# Designing a nanobody against an HTH arsR-type domain

The target is an HTH arsR-type domain-containing protein from Actinomycetes.

Target sequence: MSAAVTTPSRTIPADVLAASELLTALAFPLRLSIVALLDEHGSRCVHQLVDALGVPQPLVSQHLRVLRGAGLVTGVRRHREVDYRLVDGHVAHIVRDAIAHAGHRGTAAHPESTAHRENPEENA

Starting nanobody, numbered sequentially like the target: QVQLQESGGGLVQAGGSLRLSCAASGSVSSLSLMGWYRQAPGKQREFVAISYGDDTLYAGSVKGRFTISRDNAKNTVYLQMNSLEPEDTAVYYCNVFGFLPHYWGQGTQVTVSA

Predicted complex (target, then binder):
């Protein structure tokens, strides 16, 4: 005998849930900083991140595992080390905008960027 | 945006104890990484201990002898240093990891005599 029919009237769209998980993975100062460095340099190994961030290697490695598990960072093994990079440009834009927004209190004008206008019709 | 005030350094004989404290003010929260680094003469600054969330991390050379603790209500971190050795002699710096950059205290001298 089959089970009773269920009504999933409160299902959150999958993209919204995935976005929530992405933001959760980014909601830590060290992880935001790792993403910002990977965006700036393209790729970095753990030692380069340790040198730039000034925090212990086990902590950097732990937070890289969180970012990789969330699908935001990928690693490629090269000889005796792993080179990390962001999986796409969307992650970079999210973090860049969050940092820029937090910094606007000291600046009247928004940072000008002529590098990329994704969609000229997108206003918000 | 973060200001750090350190205290508790001094001169102590080997085997003795000291407790350092560091009060942070400004843009600091319970999510901020707070901890201690040290620099001996002629050496590079090295990690000692860090508190983050409910977790801690210690350098191998101090594990078992030093204990970091944190009072989030006061944004204050403490370093209890027991069984001190002459090799622990250094300037101890309080550190708060900001969102690029780090914030550092002025340092407090710890001198352990034989």
């Amino acid at each position: 005998m089959s089970a009773a029919v269920t009504t999933p009237s409160r299902t959150i769209p999958a993209d919204v849930l995935a976005a929530s998980e992405l933001l959760t993975a980014l909601a830590f100062p060290l992880r935001l900083s790792i993403v910002a460095l990977l965006d700036e340099h393209g790729s970095r190994c753990v030692h380069q991140l340790v040198d730039a961030l000034g925090v212990p290697q086990p902590l950097v490695s732990q937070h890289l595992r969180v970012l990789r598990g969330a699908g935001l960072v990928t690693g490629v093994r090269r000889h005796r080390e792993v080179d990390y990079r962001l999986v796409d440009g969307h992650v970079a834009h999210i973090v860049r905008d969050a940092i820029a927004h937090a910094g606007h209190r000291g600046t009247a004008a928004h940072p000008e960027s002529t590098a990329h206008r994704e969609n000229p019709e997108e206003n918000a | 945006q973060v200001q750090l005030q350190e205290s508790g350094g001094g001169l102590v004989q080997a085997g003795g104890s000291l407790r350092l404290s560091c009060a942070a003010s400004g843009s600091v929260s319970s999510l901020s990484l707070m901890g201690w680094y040290r620099q001996a003469p002629g050496k590079q600054r090295e990690f000692v201990a860090i508190s983050y969330g409910d977790d801690t991390l210690y350098a191998g050379s101090v594990k078992g002898r030093f204990t970091i603790s944190r009072d989030n209500a006061k944004n204050t971190v403490y370093l209890q240093m027991n069984s001190l050795e002459p090799e622990d002699t250094a300037v101890y710096y309080c550190n708060v990891f900001g969102f690029l950059p780090h914030y550092w205290g002025q340092g407090t001298q710890v001198t352990v005599s034989a």

All structures and shifts in binding described here are computed, and none has been checked by measurement.

## 1. G98T

Gly98, in the binder's CDR3, has no steady contact with the target. What G98T produces is tighter predicted binding, and this mutant becomes the best design so far.

Thr98 packs against target Pro29, probably supplying surface that glycine cannot. Binder Ile50 and Tyr52 also gain contacts with target Pro56 and Phe28, respectively, while binder Phe97 loses target Leu53.

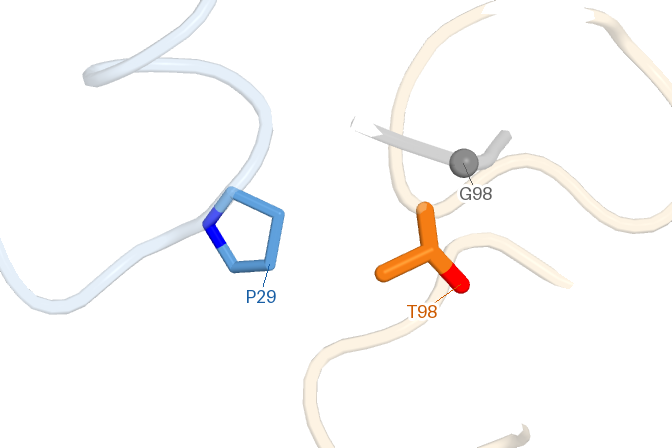
G98T beside target Pro29, with the old side chain gray, the new one orange and the target blue. Dashes in these pictures mark polar contacts in a single prediction; a bond that most other predictions lack is treated as absent in the text.

## 2. L31N + L33P

In CDR1, Leu31 touches target Phe28 and Pro29, and Leu33 touches Phe28 and Leu59. Modeling suggests that with L31N + L33P the binder loses affinity, so the pair is set aside.

Asn31 keeps Phe28 and hydrogen-bonds to the backbone of target Ala27, while Pro33 keeps only Leu59. The three contacts gained in mutant 1 disappear, and the new bond apparently cannot compensate.

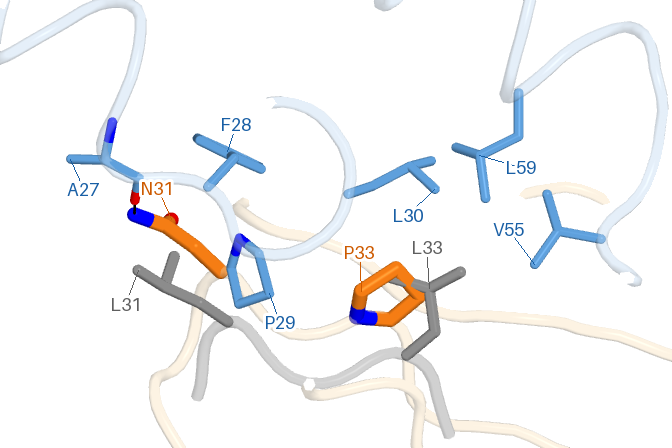
L31N + L33P near target Ala27, Phe28, Pro29 and Leu59.

## 3. L31A + I50Q + Y52H

Binder Leu31 lies against target Phe28 and Pro29. In CDR2, Ile50 touches target Pro56, while Tyr52 meets Phe28 and Leu59 and hydrogen-bonds to Gln62. Against the best design so far, this mutant is predicted to be far weaker and is dropped.

It cannot be placed reliably on the target, so its contacts are unknown. Removing so much hydrophobic surface at once is a plausible cause.

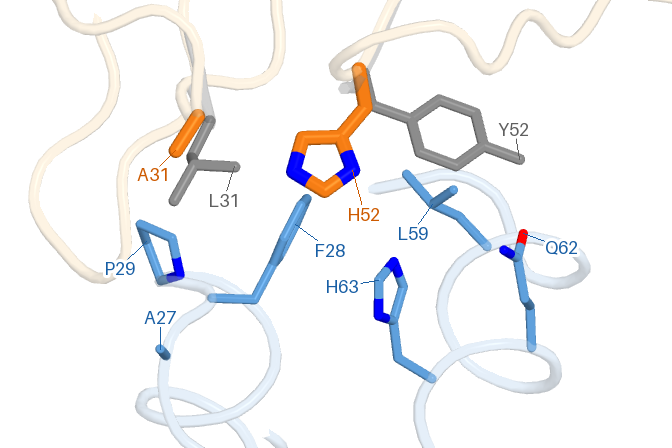
Y52H and L31A, overlaid on the earlier design's pose, near target Phe28, Pro29, Leu59 and Gln62.

## 4. F97Q

Phe97, in CDR3, rests against target Val55. The F97Q mutant is expected to bind less well and is not kept.

Gln97 hydrogen-bonds to the backbone of target Leu53, and binder Leu100 reaches target Leu37. An amide is probably a poor substitute for a ring in these largely nonpolar surroundings.

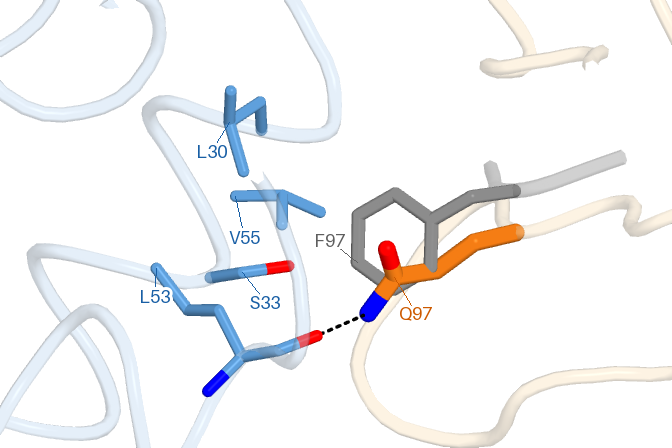
F97Q among target Leu30, Ser33, Leu53 and Val55.

## 5. L31N + L33P + Y52E

The two CDR1 leucines, which cover target Phe28, Pro29 and Leu59, are replaced along with Tyr52, the binder's hydrogen-bond partner for target Gln62. The computed effect on binding is favorable, and all three changes enter the best design so far.

Glu52 packs against target Phe28 and His63 and hydrogen-bonds to His63, while binder Asp55 takes over Gln62. Asn31 again bonds to target Ala27, and Pro33 touches Leu30 as well as Leu59. Only Y52E separates this mutant from mutant 2, so it accounts for the reversal, probably by pairing a carboxylate with the histidine.

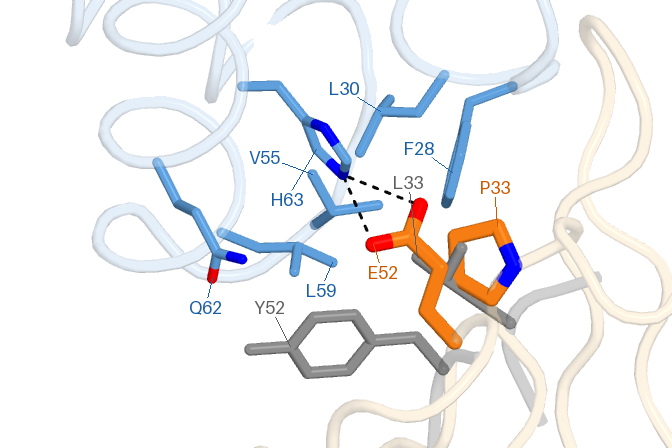
Y52E and L33P near target Phe28, Leu30, Leu59, Gln62 and His63.

## 6. E52I

Binder Glu52 touches target Phe28 and hydrogen-bonds to His63. E52I produces weaker predicted binding, so glutamate stays.

Ile52 still packs against both residues but cannot form the hydrogen bond, which suggests that packing alone is not enough here.

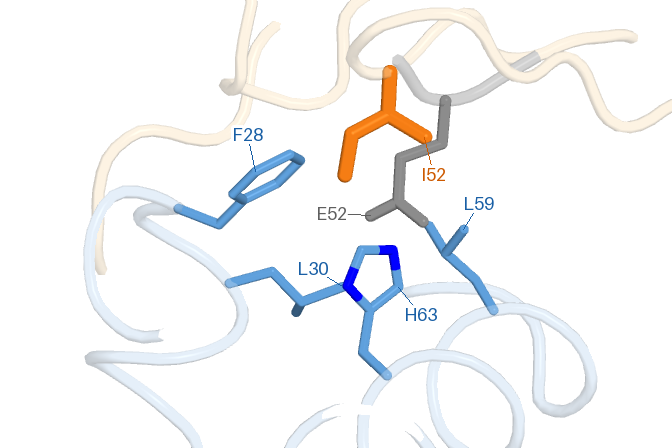
E52I beside target Phe28 and His63.

## 7. L100F

Leu100, in CDR3, only grazes target Ser33 and Leu53. Modeling suggests that with L100F the binder retains about the same affinity, and the change is not adopted.

Phe100 finds no lasting contact, so its extra bulk seems to go unused.

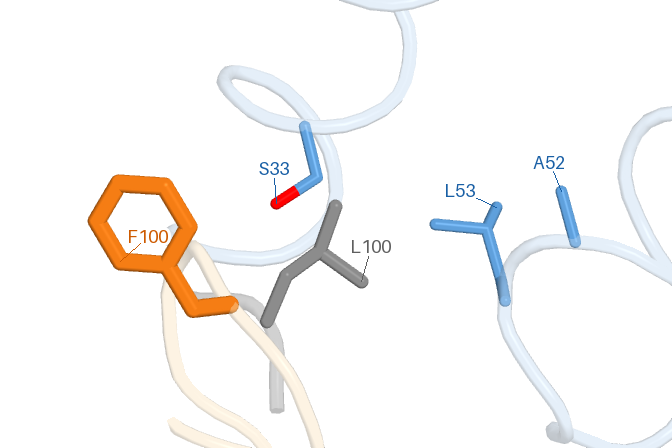
L100F near target Ser33, Ala52 and Leu53.

## 8. E52D + F99Y + H102G

Binder Glu52 engages target Phe28 and His63. In CDR3, Phe99 packs against target Leu32, Ser33 and Ile99, and His102 hydrogen-bonds to the backbone of Leu53 and Gly54. Compared with the best design so far, the mutant is computed to be far weaker and is discarded.

The shorter Asp52 still bonds to His63 but trades Phe28 for Leu59. Tyr99 keeps only Ser33, and Gly102 loses both backbone bonds. Any of these losses could contribute.

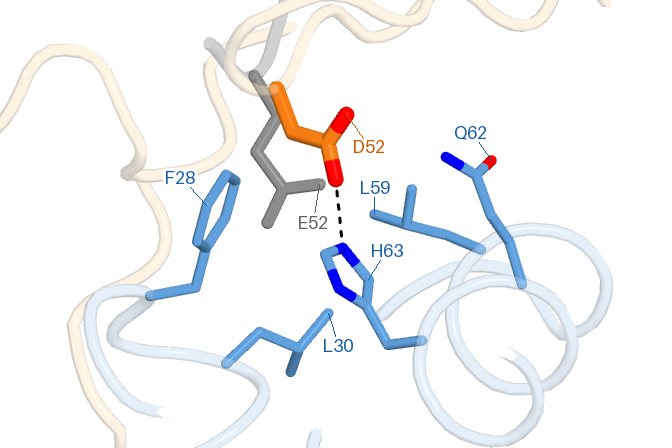
E52D near target Phe28, Leu59 and His63.

## 9. S32N + H102N

Ser32, in CDR1, brushes target Pro29, and binder His102 bonds to the backbone of target Leu53 and Gly54. This mutant is predicted to bind worse, and neither change is kept.

Both asparagines preserve the old contacts, but binder Asn31 loses its bond to target Ala27. That loss may matter, though it cannot be assigned to either change.

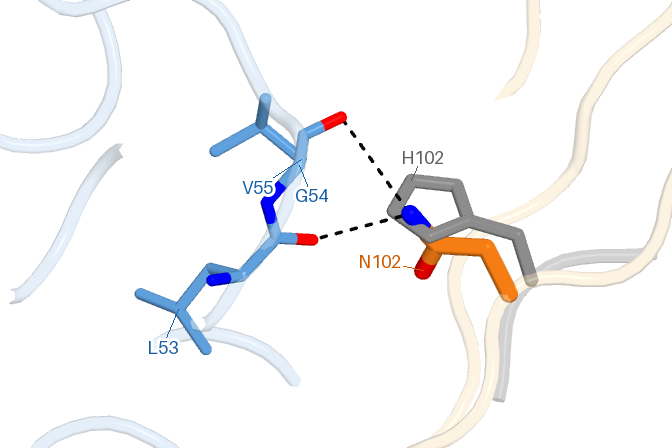
H102N beside target Leu53, Gly54 and Val55.

## 10. E52S

Binder Glu52 spans target Phe28 and His63, bonding to the histidine. The computed effect of E52S is strongly unfavorable, and glutamate again stays.

Ser52 touches only target Leu59, and binder Ile50 loses target Pro56. Isoleucine gave up the bond to His63, whereas serine also gives up the packing, which may explain the larger penalty.

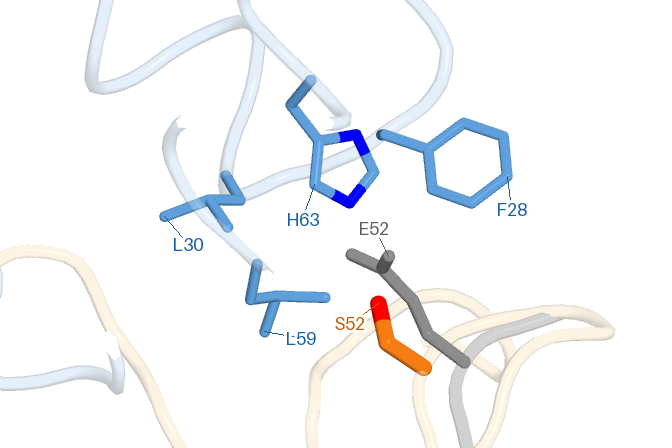
E52S near target Phe28, Leu59 and His63.

## 11. N31M + I50Y

Binder Asn31 touches target Phe28 and bonds to Ala27, while binder Ile50 sits on target Pro56 and Leu59. Together, N31M + I50Y produce weaker predicted binding and are set aside.

Met31 keeps Phe28 but loses the hydrogen bond. Tyr50 adds target Val55 to its contacts, so either the lost bond or the ring's bulk may outweigh that gain.

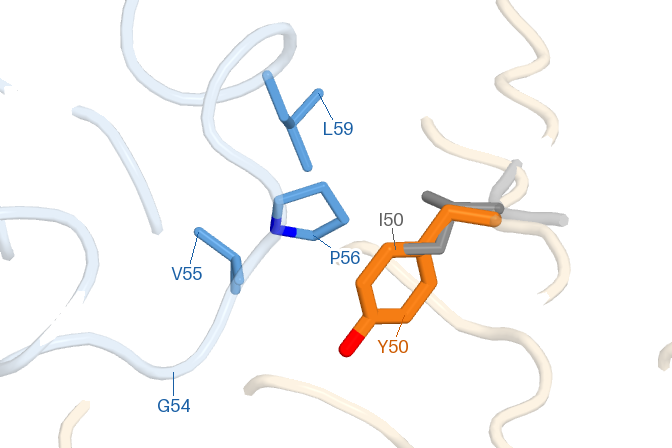
I50Y beside target Val55, Pro56 and Leu59.

## 12. F99Y

Binder Phe99 lies against target Leu32, Ser33 and Ile99. Modeling suggests that F99Y leaves affinity about the same, and phenylalanine is retained.

Tyr99 touches only Ser33, and binder His102 loses its bond to target Gly54. These losses do not explain the neutral result, which points to E52D, H102G or the combination as the trouble in mutant 8.

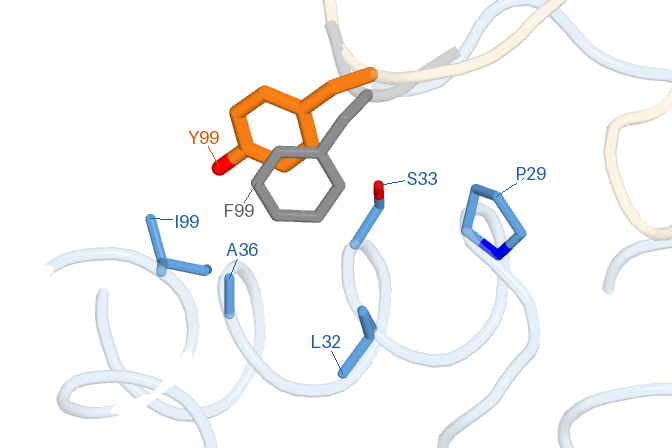
F99Y near target Leu32, Ser33, Ala36 and Ile99.

## 13. I50W

Binder Ile50 covers target Pro56 and Leu59. Relative to the best design so far, I50W is predicted to be far weaker and is dropped.

Trp50 keeps only Leu59. Binder Pro33 loses target Leu30 and Leu59, and binder Leu57 loses Pro56, suggesting that the large indole pushes its neighbors off the target.

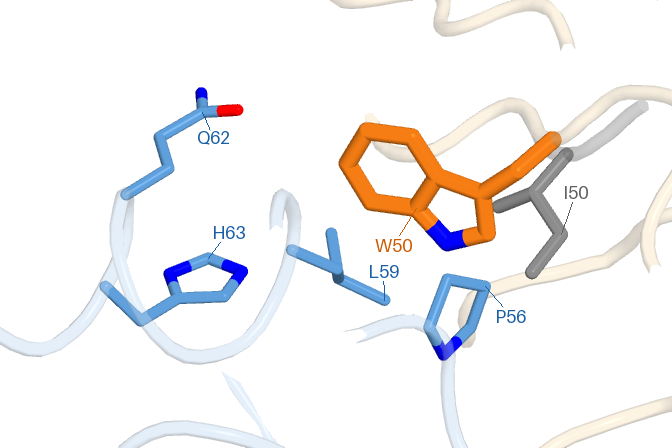
I50W near target Pro56, Leu59, Gln62 and His63.

## 14. F97P

Binder Phe97 nestles among target Leu30, Ser33 and Leu53. The F97P mutant is expected to bind less tightly and is not kept.

Pro97 touches only target Val55, and the binder shifts position, losing its Pro33 contact with target Leu59 and its His102 bond to Gly54. Like glutamine, proline probably cannot fill the ring's place.

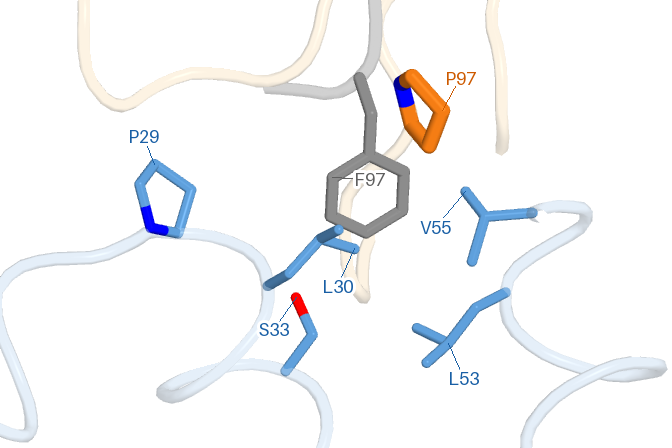
F97P among target Leu30, Ser33, Leu53 and Val55.

## 15. F97W + H102F

Binder Phe97 contacts target Leu30, Ser33 and Leu53, while binder His102 bonds to the backbone of Leu53 and Gly54. The predicted effect of F97W + H102F is unfavorable, and both are set aside.

Trp97 adds target Pro29, Val55 and a backbone bond to Leu53. Phe102 packs against Leu53 and Gly54 but cannot hydrogen-bond to them. The lost bonds or crowding by tryptophan may cancel the benefit of broader contact.

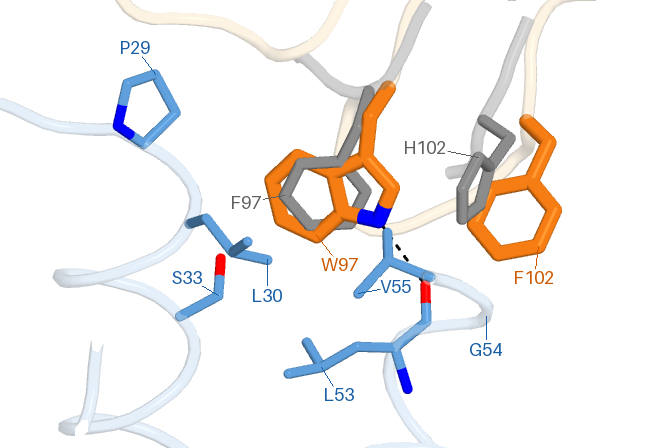
F97W + H102F near target Pro29, Leu30, Leu53, Gly54 and Val55.

## 16. F99T + H102Y

Binder Phe99 covers target Leu32, Ser33 and Ile99, and binder His102 bonds to target Leu53 and Gly54. What F99T + H102Y produces is weaker computed binding, so neither is adopted.

The binder settles in a different position, with Thr99 making no stable contact. Tyr102 packs against Leu53 and Gly54 but bonds only to Gly54. The missing ring at 99 and the missing bond at 102 are both plausible causes.

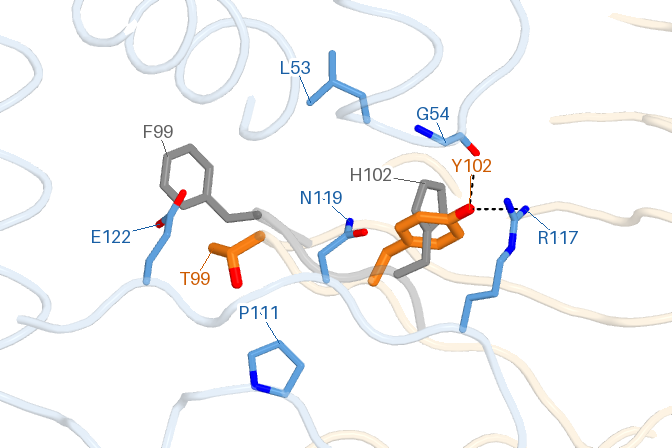
H102Y and F99T, with the old binder overlaid on the new pose, near target Leu53, Gly54, Pro111 and Arg117.

## 17. T98I + P101K

In CDR3, Thr98 now only skims target Pro29, and Pro101 has no steady contact. Modeling suggests that with T98I + P101K the binder gains affinity, and both changes are kept.

Neither new side chain holds a contact with the target. Instead, binder Leu100 gains a backbone hydrogen bond to target Ser33 and packs against Leu37. The changes probably reshape the loop, though their separate contributions are unknown.

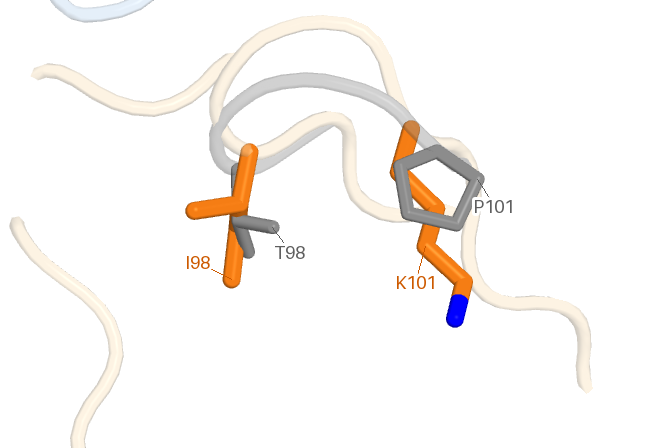
T98I + P101K, with no target residue close enough to be drawn.

## What the predictions favor

Mutant 17 is the best design overall and is predicted to bind far better than the starting nanobody. It carries L31N, L33P, Y52E, G98I and P101K.

Final sequence: QVQLQESGGGLVQAGGSLRLSCAASGSVSSNSPMGWYRQAPGKQREFVAISEGDDTLYAGSVKGRFTISRDNAKNTVYLQMNSLEPEDTAVYYCNVFIFLKHYWGQGTQVTVSA

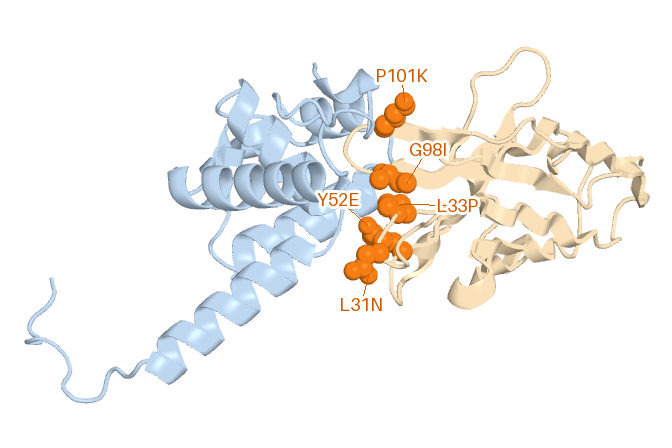
The final complex, with the target pale blue, the binder pale orange and side chains that differ from the start as orange spheres.

The predictions favor close-fitting hydrophobic side chains with a few well-placed hydrogen bonds. In the binder, Phe47, Ile50 and Leu57 surround target Pro56, and Pro33 covers Leu30 and Leu59. Phe97 fits among target Leu30, Ser33 and Leu53, position 99 accepts phenylalanine or tyrosine, and Leu100 reaches target Ser33 and Leu37.

Among polar contacts, the clearest preference is for glutamate at binder position 52, which both packs against target Phe28 and bonds to His63. Binder Asp55 bonds to target Gln62, while Asn31, Tyr37 and His102 bond to the target backbone at Ala27, Gly54 and Leu53–Gly54, respectively. Every replacement of His102 comes with weaker predicted binding, though always alongside other changes.

The models argue against a small or purely nonpolar residue at binder position 52, a bulky ring at 50, and glutamine or proline at 97. They also suggest that CDR3 positions 98 and 101 can help without touching the target, probably by positioning the residues that do.